# Reshaping an antibody against a Bacteroidales RNA-binding protein

The target is an RNA-binding protein from Bacteroidales, or possibly one domain of it: MRRKNTEQIGDIIMQFLRSEGLETPLNQYRLIEAWKDVLGQDIGKYTGEMFIKNQTLHVQIKSSVLKQDLMMSRSNIIKRLNEYVKANVITEIIFH

The starting binder is an antibody Fv, with a heavy chain (HC) and a light chain (LC): VH: DVQLQQSGAELVRPGASVKLSCKASGYNFAKHYLHWVKQTPVHGLEWIGAIYPNVDLNAYSQKFKGKATKTADKSSSTAYMELRSLTSEDSAVYYCTIETENTHSLEYWGQGTLVTVSS VL: DIVMTQSPKSMSMSVGERVTLSCKASENVKKWLSWYQQKPEQSPKLLIYGISNRLTGVPDRFTGSGSATDFTLTLSSVQAEDLADYYCGQDSDVPFTFGAGTKLELK

Here is the predicted structure of the unmutated complex.
């Protein structure tokens, strides 16, 4: 009961920080690290700017061909990213 | 020791399909890009596509969409490529190869599989 | 797609000669340029990655250089075992693309 309430409060605080755009540098480091772990280190060649806003991961992909293929894998990527961070941080991905 | 062991040579008829395999060992199969490359005397090396099993990412060169279908079996560390509707232009040596984080390049190559389509 | 153009198509050399192979990309490939050697009846073998880094075990007579779109592979003193086809390849963009190759023949 008490642990469940603490986790839910933590989730609410994280959602507020994301909606205000006040993510810490540590969260950005973890996002980049998670992206490379989930997609492999070589994905970095093709990855530009990344950020989270409103539970949506925004990521620039420098290859139009790769972008199409990544779109087909969105649900698996979301699943693996949330597993890596051990929280349901992301519900959607937008590739630019 | 990274090793990529490919299936044996294939002699097939036009219009048929063939499924090639590439058994990997010595690395984390799910977390490396495994690539397929076609080689002919006339066109040299042509990239077909890559598969990344961790998220079932499947990238194809536009030229090979509809011709090639790549799959991976994580439990056996084996990648597969099926070529459909074979023609004489599909006669080639097909390689599997992996990118590594040490080189960010196609560092380890299988021995190749010769596919001959009898015209 | 990024087009990789190699020259010459082939060359015949004597042992001990200096050889320079050219690779030109249709777009800036940054550092994502590799060189591969393929001996007869064998798979391609990575020689040089990131323009100029020799893979472990590659003799120091092989030198990669260049930047952006213009790249060279230099053999300072060709040996008999260097008889092979040489390919450049880029992985700056998908699809990965290769040059048509340069055949190095002795004599």
């Amino acid at each position: 009961m008490r642990r469940k309430n603490t986790e839910q409060i933590g989730d609410i605080i994280m959602q507020f920080l994301r909606s205000e755009g006040l993510e810490t540098p540590l969260n950005q480091y973890r996002l980049i690290e998670a992206w490379k772990d989930v997609l492999g280190q070589d994905i970095g060649k093709y990855t530009g700017e990344m950020f989270i806003k409103n539970q949506t991961l925004h990521v620039q992909i420098k290859s139009s061909v790769l972008k199409q293929d990544l779109m087909m894998s969105r649900s698996n990527i979301i699943k693996r990213l949330n597993e890596y961070v051990k929280a349901n941080v992301i519900t959607e991905i937008i590739f630019h | 020791d990274v090793q990529l062991q490919q299936s044996g040579a294939e002699l097939v008829r036009p219009g048929a399909s063939v499924k090639l395999s590439c058994k990997a060992s010595g690395y984390n199969f799910a977390k490396h890009y495994l690539h397929w490359v076609k080689q002919t005397p006339v066109h040299g090396l042509e990239w077909i596509g890559a598969i990344y099993p961790n998220v079932d990412l499947n990238a194809y060169s536009q030229k090979f969409k509809g011709k090639a279908t790549k799959t991976a079996d994580k439990s056996s560390s084996t990648a597969y490529m099926e070529l459909r509707s074979l023609t004489s232009e599909d006669s080639a040596v097909y390689y599997c190869t992996i990118e590594t984080e040490n080189t960010h390049s196609l560092e380890y190559w299988g021995q190749g599989t010769l596919v001959t389509v009898s015209s | 797609d990024i087009v990789m153009t190699q020259s010459p198509k082939s060359m015949s050399m004597s042992v001990g000669e200096r050889v320079t192979l050219s690779c030109k990309a249709s777009e800036n490939v940054k550092k994502w340029l590799s060189w591969y050697q393929q001996k007869p009846e064998q798979s391609p073998k990575l020689l040089i990655y990131g323009i100029s880094n020799r893979l472990t075990g590659v003799p120091d007579r092989f030198t990669g250089s260049g930047s952006a779109t213009d790249f060279t592979l230099t053999l300072s003193s060709v040996q008999a075992e260097d008889l092979a086809d040489y390919y450049c390849g880029q992985d700056s963009d998908v699809p990965f693309t290769f040059g048509a190759g340069t055949k190095l023949e002795l004599k």

The site is mostly helical. It includes the target's hydrophobic Val38, Leu39, Ile43, Val65, Leu66, Leu70 and Ile77, along with charged residues such as Asp37, Asp42, Lys45 and Arg80.

Every structure and outcome here is computed, and nothing is measured at the bench. Each variant is compared with the reference, the best design so far, initially an Fv that the prediction cannot place reliably on the target. Numbering is sequential along each chain, and residues marked HC or LC are the antibody's, while unmarked ones are the target's.

## 1. What does valine do at HC position 52?

HC Y52V ranks worse than the starting design. It trades a large aromatic side chain in CDR-H2 for a small branched one. Neither design docks convincingly, so there are no contacts to explain the drop.

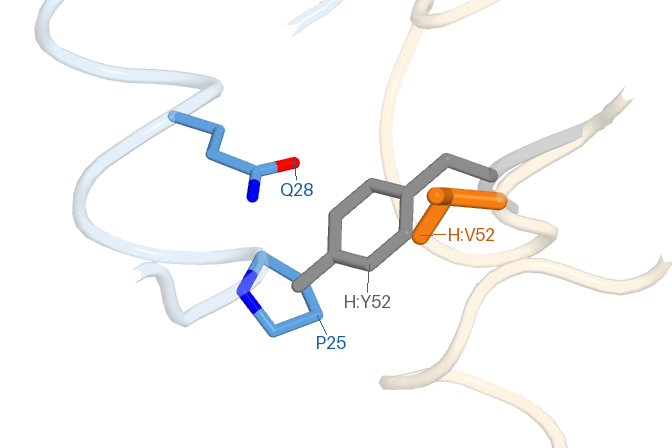
HC Y52V near target Pro25 and Gln28, with the old binder laid onto the new pose, the old side chain gray, the new one orange and target residues blue. Throughout, dashed lines are the polar contacts of just the one model drawn; the text counts only contacts that most of the models share.

## 2. What happens when both CDR3 loops change?

HC E101H with LC S92V underperforms in silico. CDR-H3 loses a negative charge and CDR-L3 a hydroxyl, but the placement stays uncertain and neither swap can be singled out.

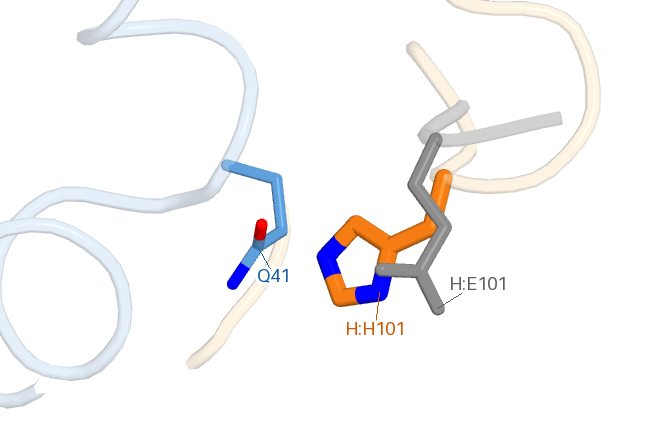
HC E101H with target Gln41.

## 3. How do small polar residues fare at HC 52 and 101?

Predicted affinity decreases with HC Y52N/E101S. Both new side chains can form hydrogen bonds, but without a dependable complex there are no partners to assign them.

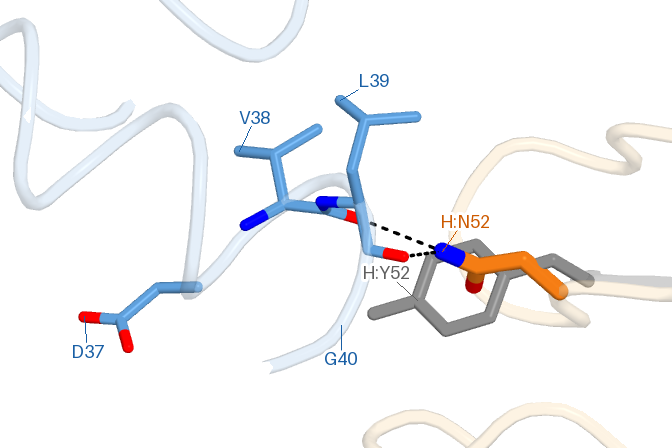
HC Y52N with target Asp37, Val38, Leu39 and Gly40.

## 4. What about an amide in CDR-H2 and a ring in CDR-L3?

HC D56N with LC S92Y ranks lower. Removing a charge and adding aromatic surface leaves the docking unresolved, and the starting design remains the reference.

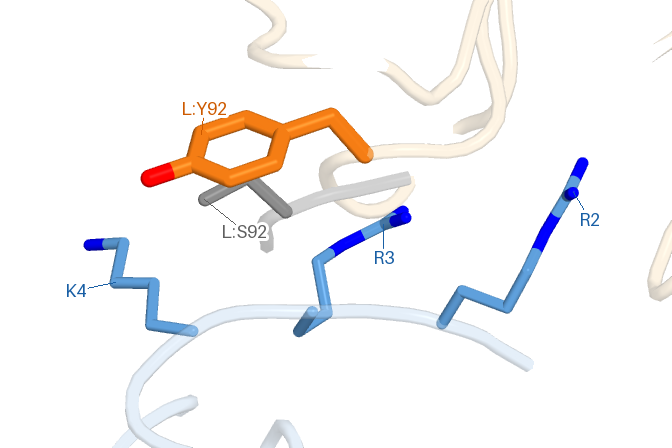
LC S92Y with target Arg2, Arg3 and Lys4.

## 5. How does arginine compare with histidine in CDR-H1?

HC H32R ranks better and becomes the reference. The Fv now has a defined position on the target, yet HC Arg32 makes no consistent contact with it. The longer, positive side chain might suit the nearby acidic surface, but the contacts do not explain the gain.

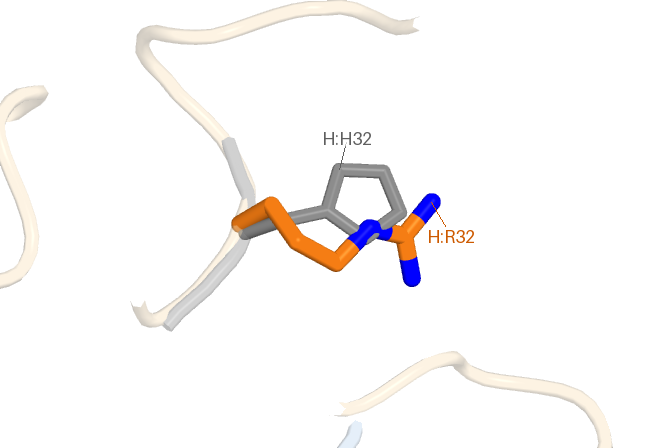
HC H32R, with no target residue close enough to be drawn.

## 6. What does tyrosine do at HC position 54?

With HC N54Y, predicted binding is greatly improved, and the swap is kept. HC Asn54, in CDR-H2, hydrogen-bonds to the backbone of Val38. Tyrosine gives up that bond and lies against Val38 and Arg80, while the bond from its own backbone to Arg80 persists.

A broad ring can cover both a valine and the long stem of an arginine, which probably accounts for much of the gain. Nearby, HC Asp56 picks up a hydrogen bond to Asn76, and HC Ala59 meets Asp69.

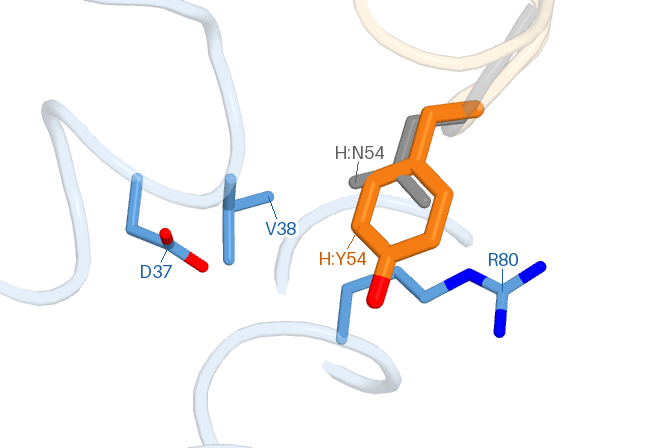
HC N54Y with target Asp37, Val38 and Arg80.

## 7. What if both CDR-H2 tyrosines are replaced?

HC Y52L/Y54N ranks far worse, and the complex loses its defined arrangement. In the reference, HC Tyr52 rests along Val38, Leu39 and Gly40 and hydrogen-bonds to the backbone at Val38 and Gly40. Leucine cannot make those bonds, and asparagine lacks the ring that covers Val38 and Arg80. Both losses may contribute.

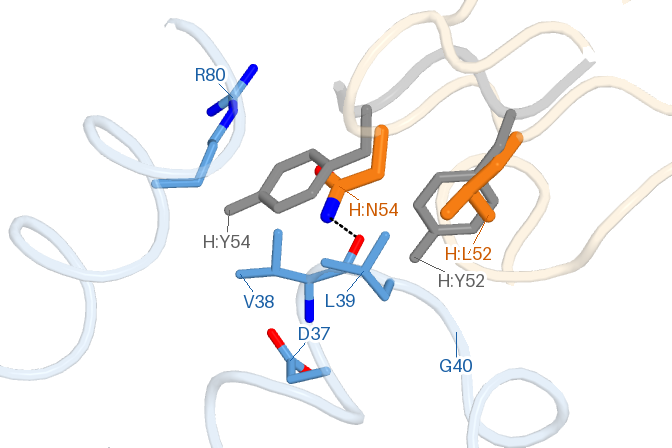
HC Y52L/Y54N with target Asp37, Val38, Leu39, Gly40 and Arg80.

## 8. How does the light chain respond to two swaps beside Lys45?

LC W32Y/D91T outperforms the reference in silico and replaces it. In CDR-L1, the smaller ring of LC Tyr32 leans on Lys45 as the tryptophan did. In CDR-L3, LC Asp91 had a salt bridge to Lys45 and a bond from its backbone to Tyr46, whereas LC Thr91 bonds through its backbone to Lys45. HC His104 loses its contact with Gln41 and its hydrogen bond to Lys45.

These contacts give no clear reason for the gain, and neither swap is tested alone. They do suggest that this salt bridge is dispensable.

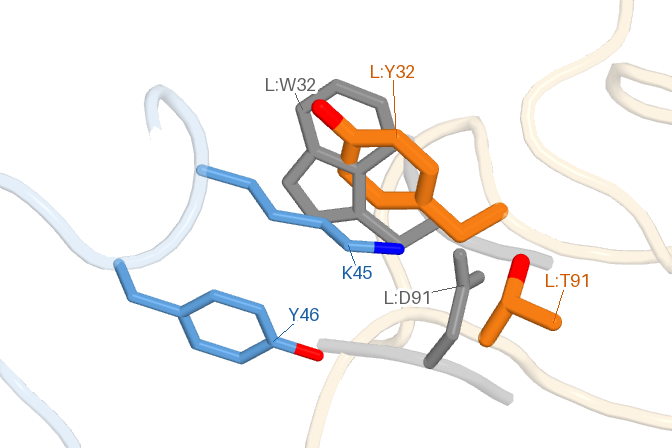
LC W32Y/D91T with target Lys45 and Tyr46.

## 9. What does a larger ring do at HC position 33?

Predicted binding is reduced by HC Y33W. HC Tyr33, in CDR-H1, both nestles against Leu39 and hydrogen-bonds to its backbone. Tryptophan keeps the bond but loses the packing, and the backbone of HC Asp56 lets go of Ser73. The bigger ring may lack room to settle among its present neighbors.

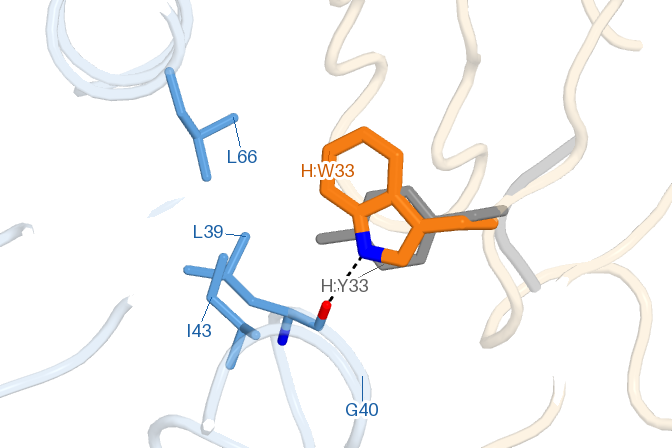
HC Y33W with target Leu39, Gly40, Ile43 and Leu66.

## 10. What about isoleucine at HC 33 and asparagine at HC 54?

HC Y33I/Y54N ranks much lower, with no trustworthy docking left. Isoleucine is hydrophobic but cannot bond to the Leu39 backbone through its side chain, and asparagine again removes the ring over Val38 and Arg80. Since an earlier design docked with HC Asn54, that reversal may not be the whole explanation.

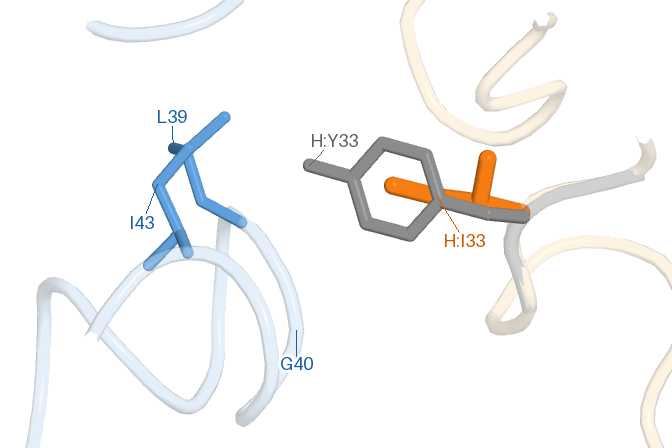
HC Y33I with target Leu39, Gly40 and Ile43, with the variant laid onto the earlier design's pose.

## 11. How does tryptophan at HC 33 combine with alanine at HC 52?

Predicted affinity increases with HC Y33W/Y52A, making this the new reference. HC Ala52 only grazes Leu39, surrendering the tyrosine's packing and hydrogen bonds. HC Trp33 keeps the bond to the Leu39 backbone, adds one from its own backbone to Asp42, and now sits against Asp42, Ile43, Tyr46 and Leu66.

Y33W alone ranked worse, so the likely reading is that alanine makes room for the indole to reach this largely hydrophobic patch. Y52A is never tested alone.

The surroundings shift too. HC Lys31 forms a backbone-to-backbone bond with Gln41, HC Tyr54 reaches Tyr84, and HC Val55 trades packing against Asn76 for Leu39. The backbone bonds from HC Tyr54 to Arg80 and from HC Asp56 to Ser73 disappear.

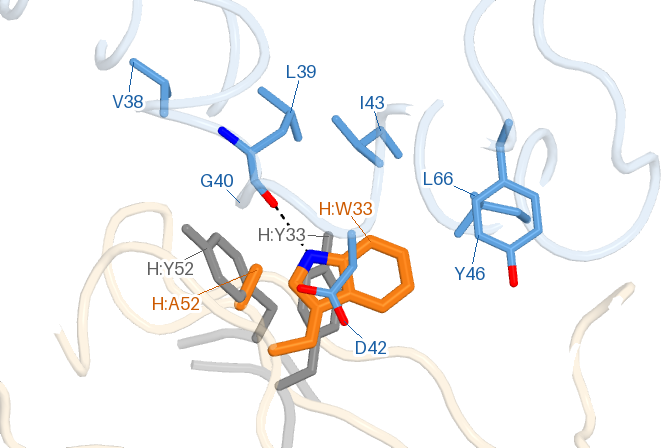
HC Y33W/Y52A with target Val38, Leu39, Gly40, Asp42, Ile43, Tyr46 and Leu66.

## 12. What does threonine do at HC position 30?

HC A30T leaves predicted binding essentially unchanged and is not kept. Alanine has no lasting target contact here, and threonine merely brushes Asp37, suggesting that this CDR-H1 position lies at the rim.

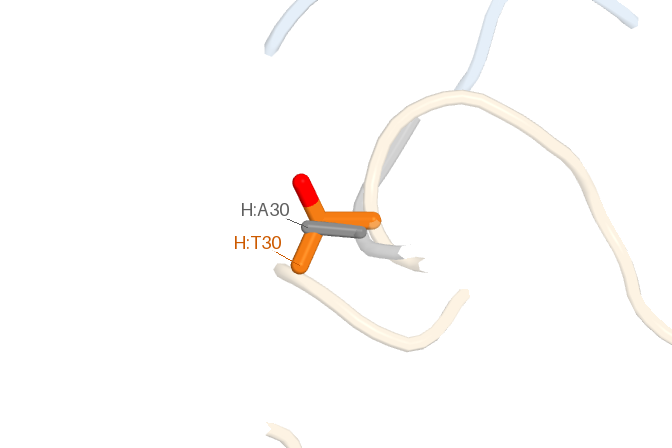
HC A30T, with no target residue close enough to be drawn.

## 13. What happens when the charge at HC 99 is reversed?

Predicted affinity decreases sharply with HC E99R, and the Fv no longer docks reliably. HC Glu99, in CDR-H3, forms a salt bridge with Lys45 while sitting close to the like-charged Asp42. Arginine could in principle pair with Asp42, but it forfeits the bridge and brings a bulkier, positive group toward Lys45. That cost appears to dominate.

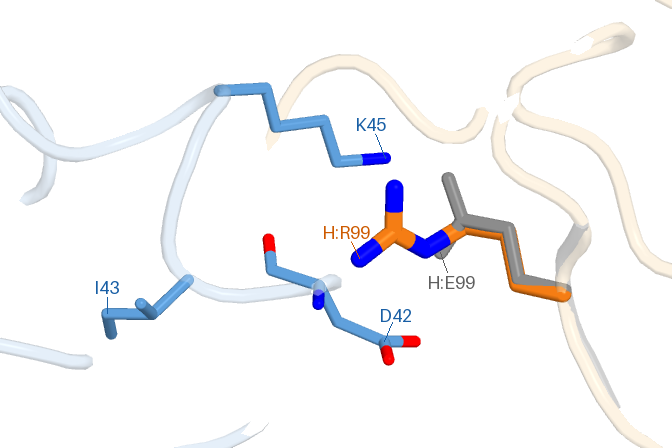
HC E99R with target Asp42, Ile43 and Lys45, with the variant laid onto the earlier design's pose.

## 14. How do glycine in CDR-H3 and isoleucine in CDR-L3 fare?

HC S105G with LC V94I ranks about level, so the reference stays. HC 105 has no regular target partner as either residue. LC Ile94 covers Val65 and Leu66 just as valine does, so its extra carbon seems to add little.

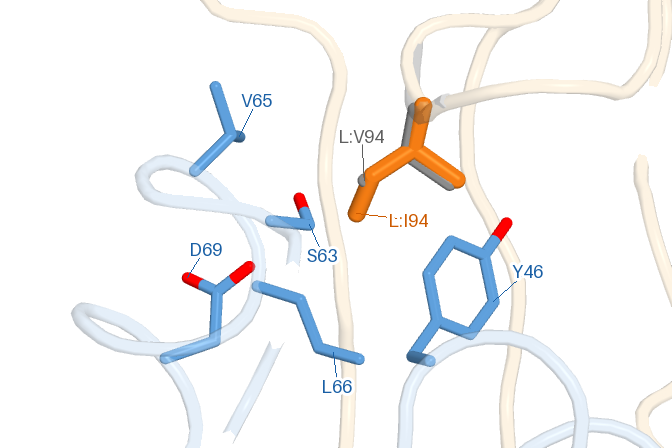
LC V94I with target Tyr46, Ser63, Val65, Leu66 and Asp69.

## 15. How does phenylalanine compare with histidine at HC 104?

HC H104F performs much like the reference in silico and is not carried forward. Histidine's light touch on Lys45 becomes fuller packing with phenylalanine, but HC Tyr54 loses its packing against Arg80. The two effects may cancel.

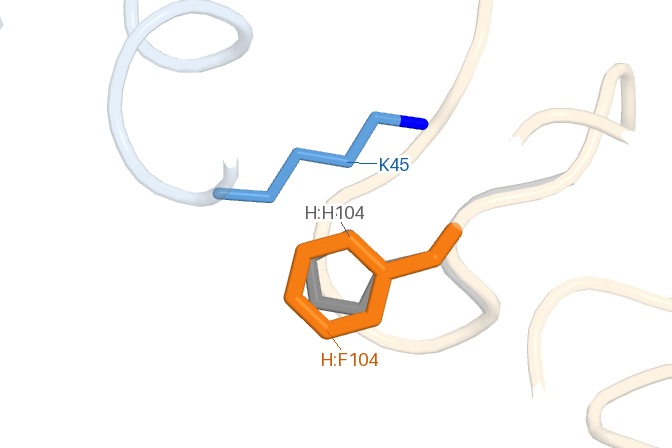
HC H104F with target Lys45.

## What does this target want from a binder?

The best design is variant 11, carrying HC H32R/Y33W/Y52A/N54Y and LC W32Y/D91T. It ranks far better than the start and has a confidently predicted interface: VH: DVQLQQSGAELVRPGASVKLSCKASGYNFAKRWLHWVKQTPVHGLEWIGAIAPYVDLNAYSQKFKGKATKTADKSSSTAYMELRSLTSEDSAVYYCTIETENTHSLEYWGQGTLVTVSS VL: DIVMTQSPKSMSMSVGERVTLSCKASENVKKYLSWYQQKPEQSPKLLIYGISNRLTGVPDRFTGSGSATDFTLTLSSVQAEDLADYYCGQTSDVPFTFGAGTKLELK

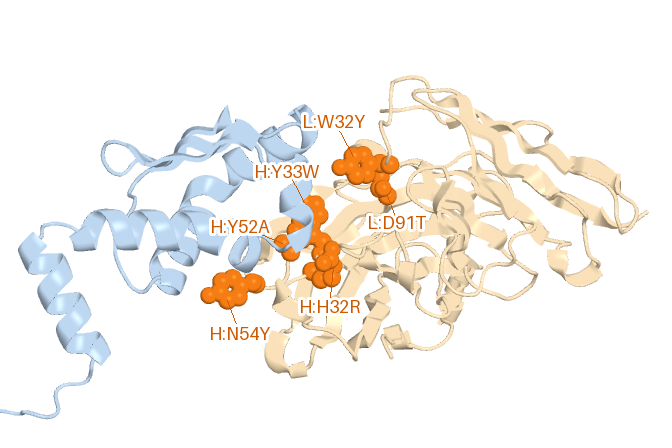
The whole final complex, with the target pale blue, the binder pale orange and side chains that differ from the start as orange spheres.

The predictions favor an aromatic and hydrophobic center. HC Trp33, paired with a small residue at HC 52, covers Ile43, Tyr46 and Leu66 and bonds to the Leu39 backbone. HC Tyr54 spreads its ring over Val38, Arg80 and Tyr84. Aliphatic residues fill in, with HC Val55 against Val38, Leu39 and Ile77, HC Leu57 against Leu70, and LC Val94 against Val65 and Leu66.

Around that center, the models favor complementary charges. HC Lys31 pairs with Asp37, HC Arg32 now pairs with Asp42, and HC Glu99 pairs with Lys45. That lysine also meets the ring of LC Tyr32 and the backbone of LC Thr91, while LC Asp93 hydrogen-bonds to Ser63.

The predictions argue against arginine at HC 99, a return to asparagine at HC 54, and tryptophan at HC 33 while HC 52 is still tyrosine. The swaps tried at HC 30, 104 and 105 and LC 94 bring no clear predicted benefit.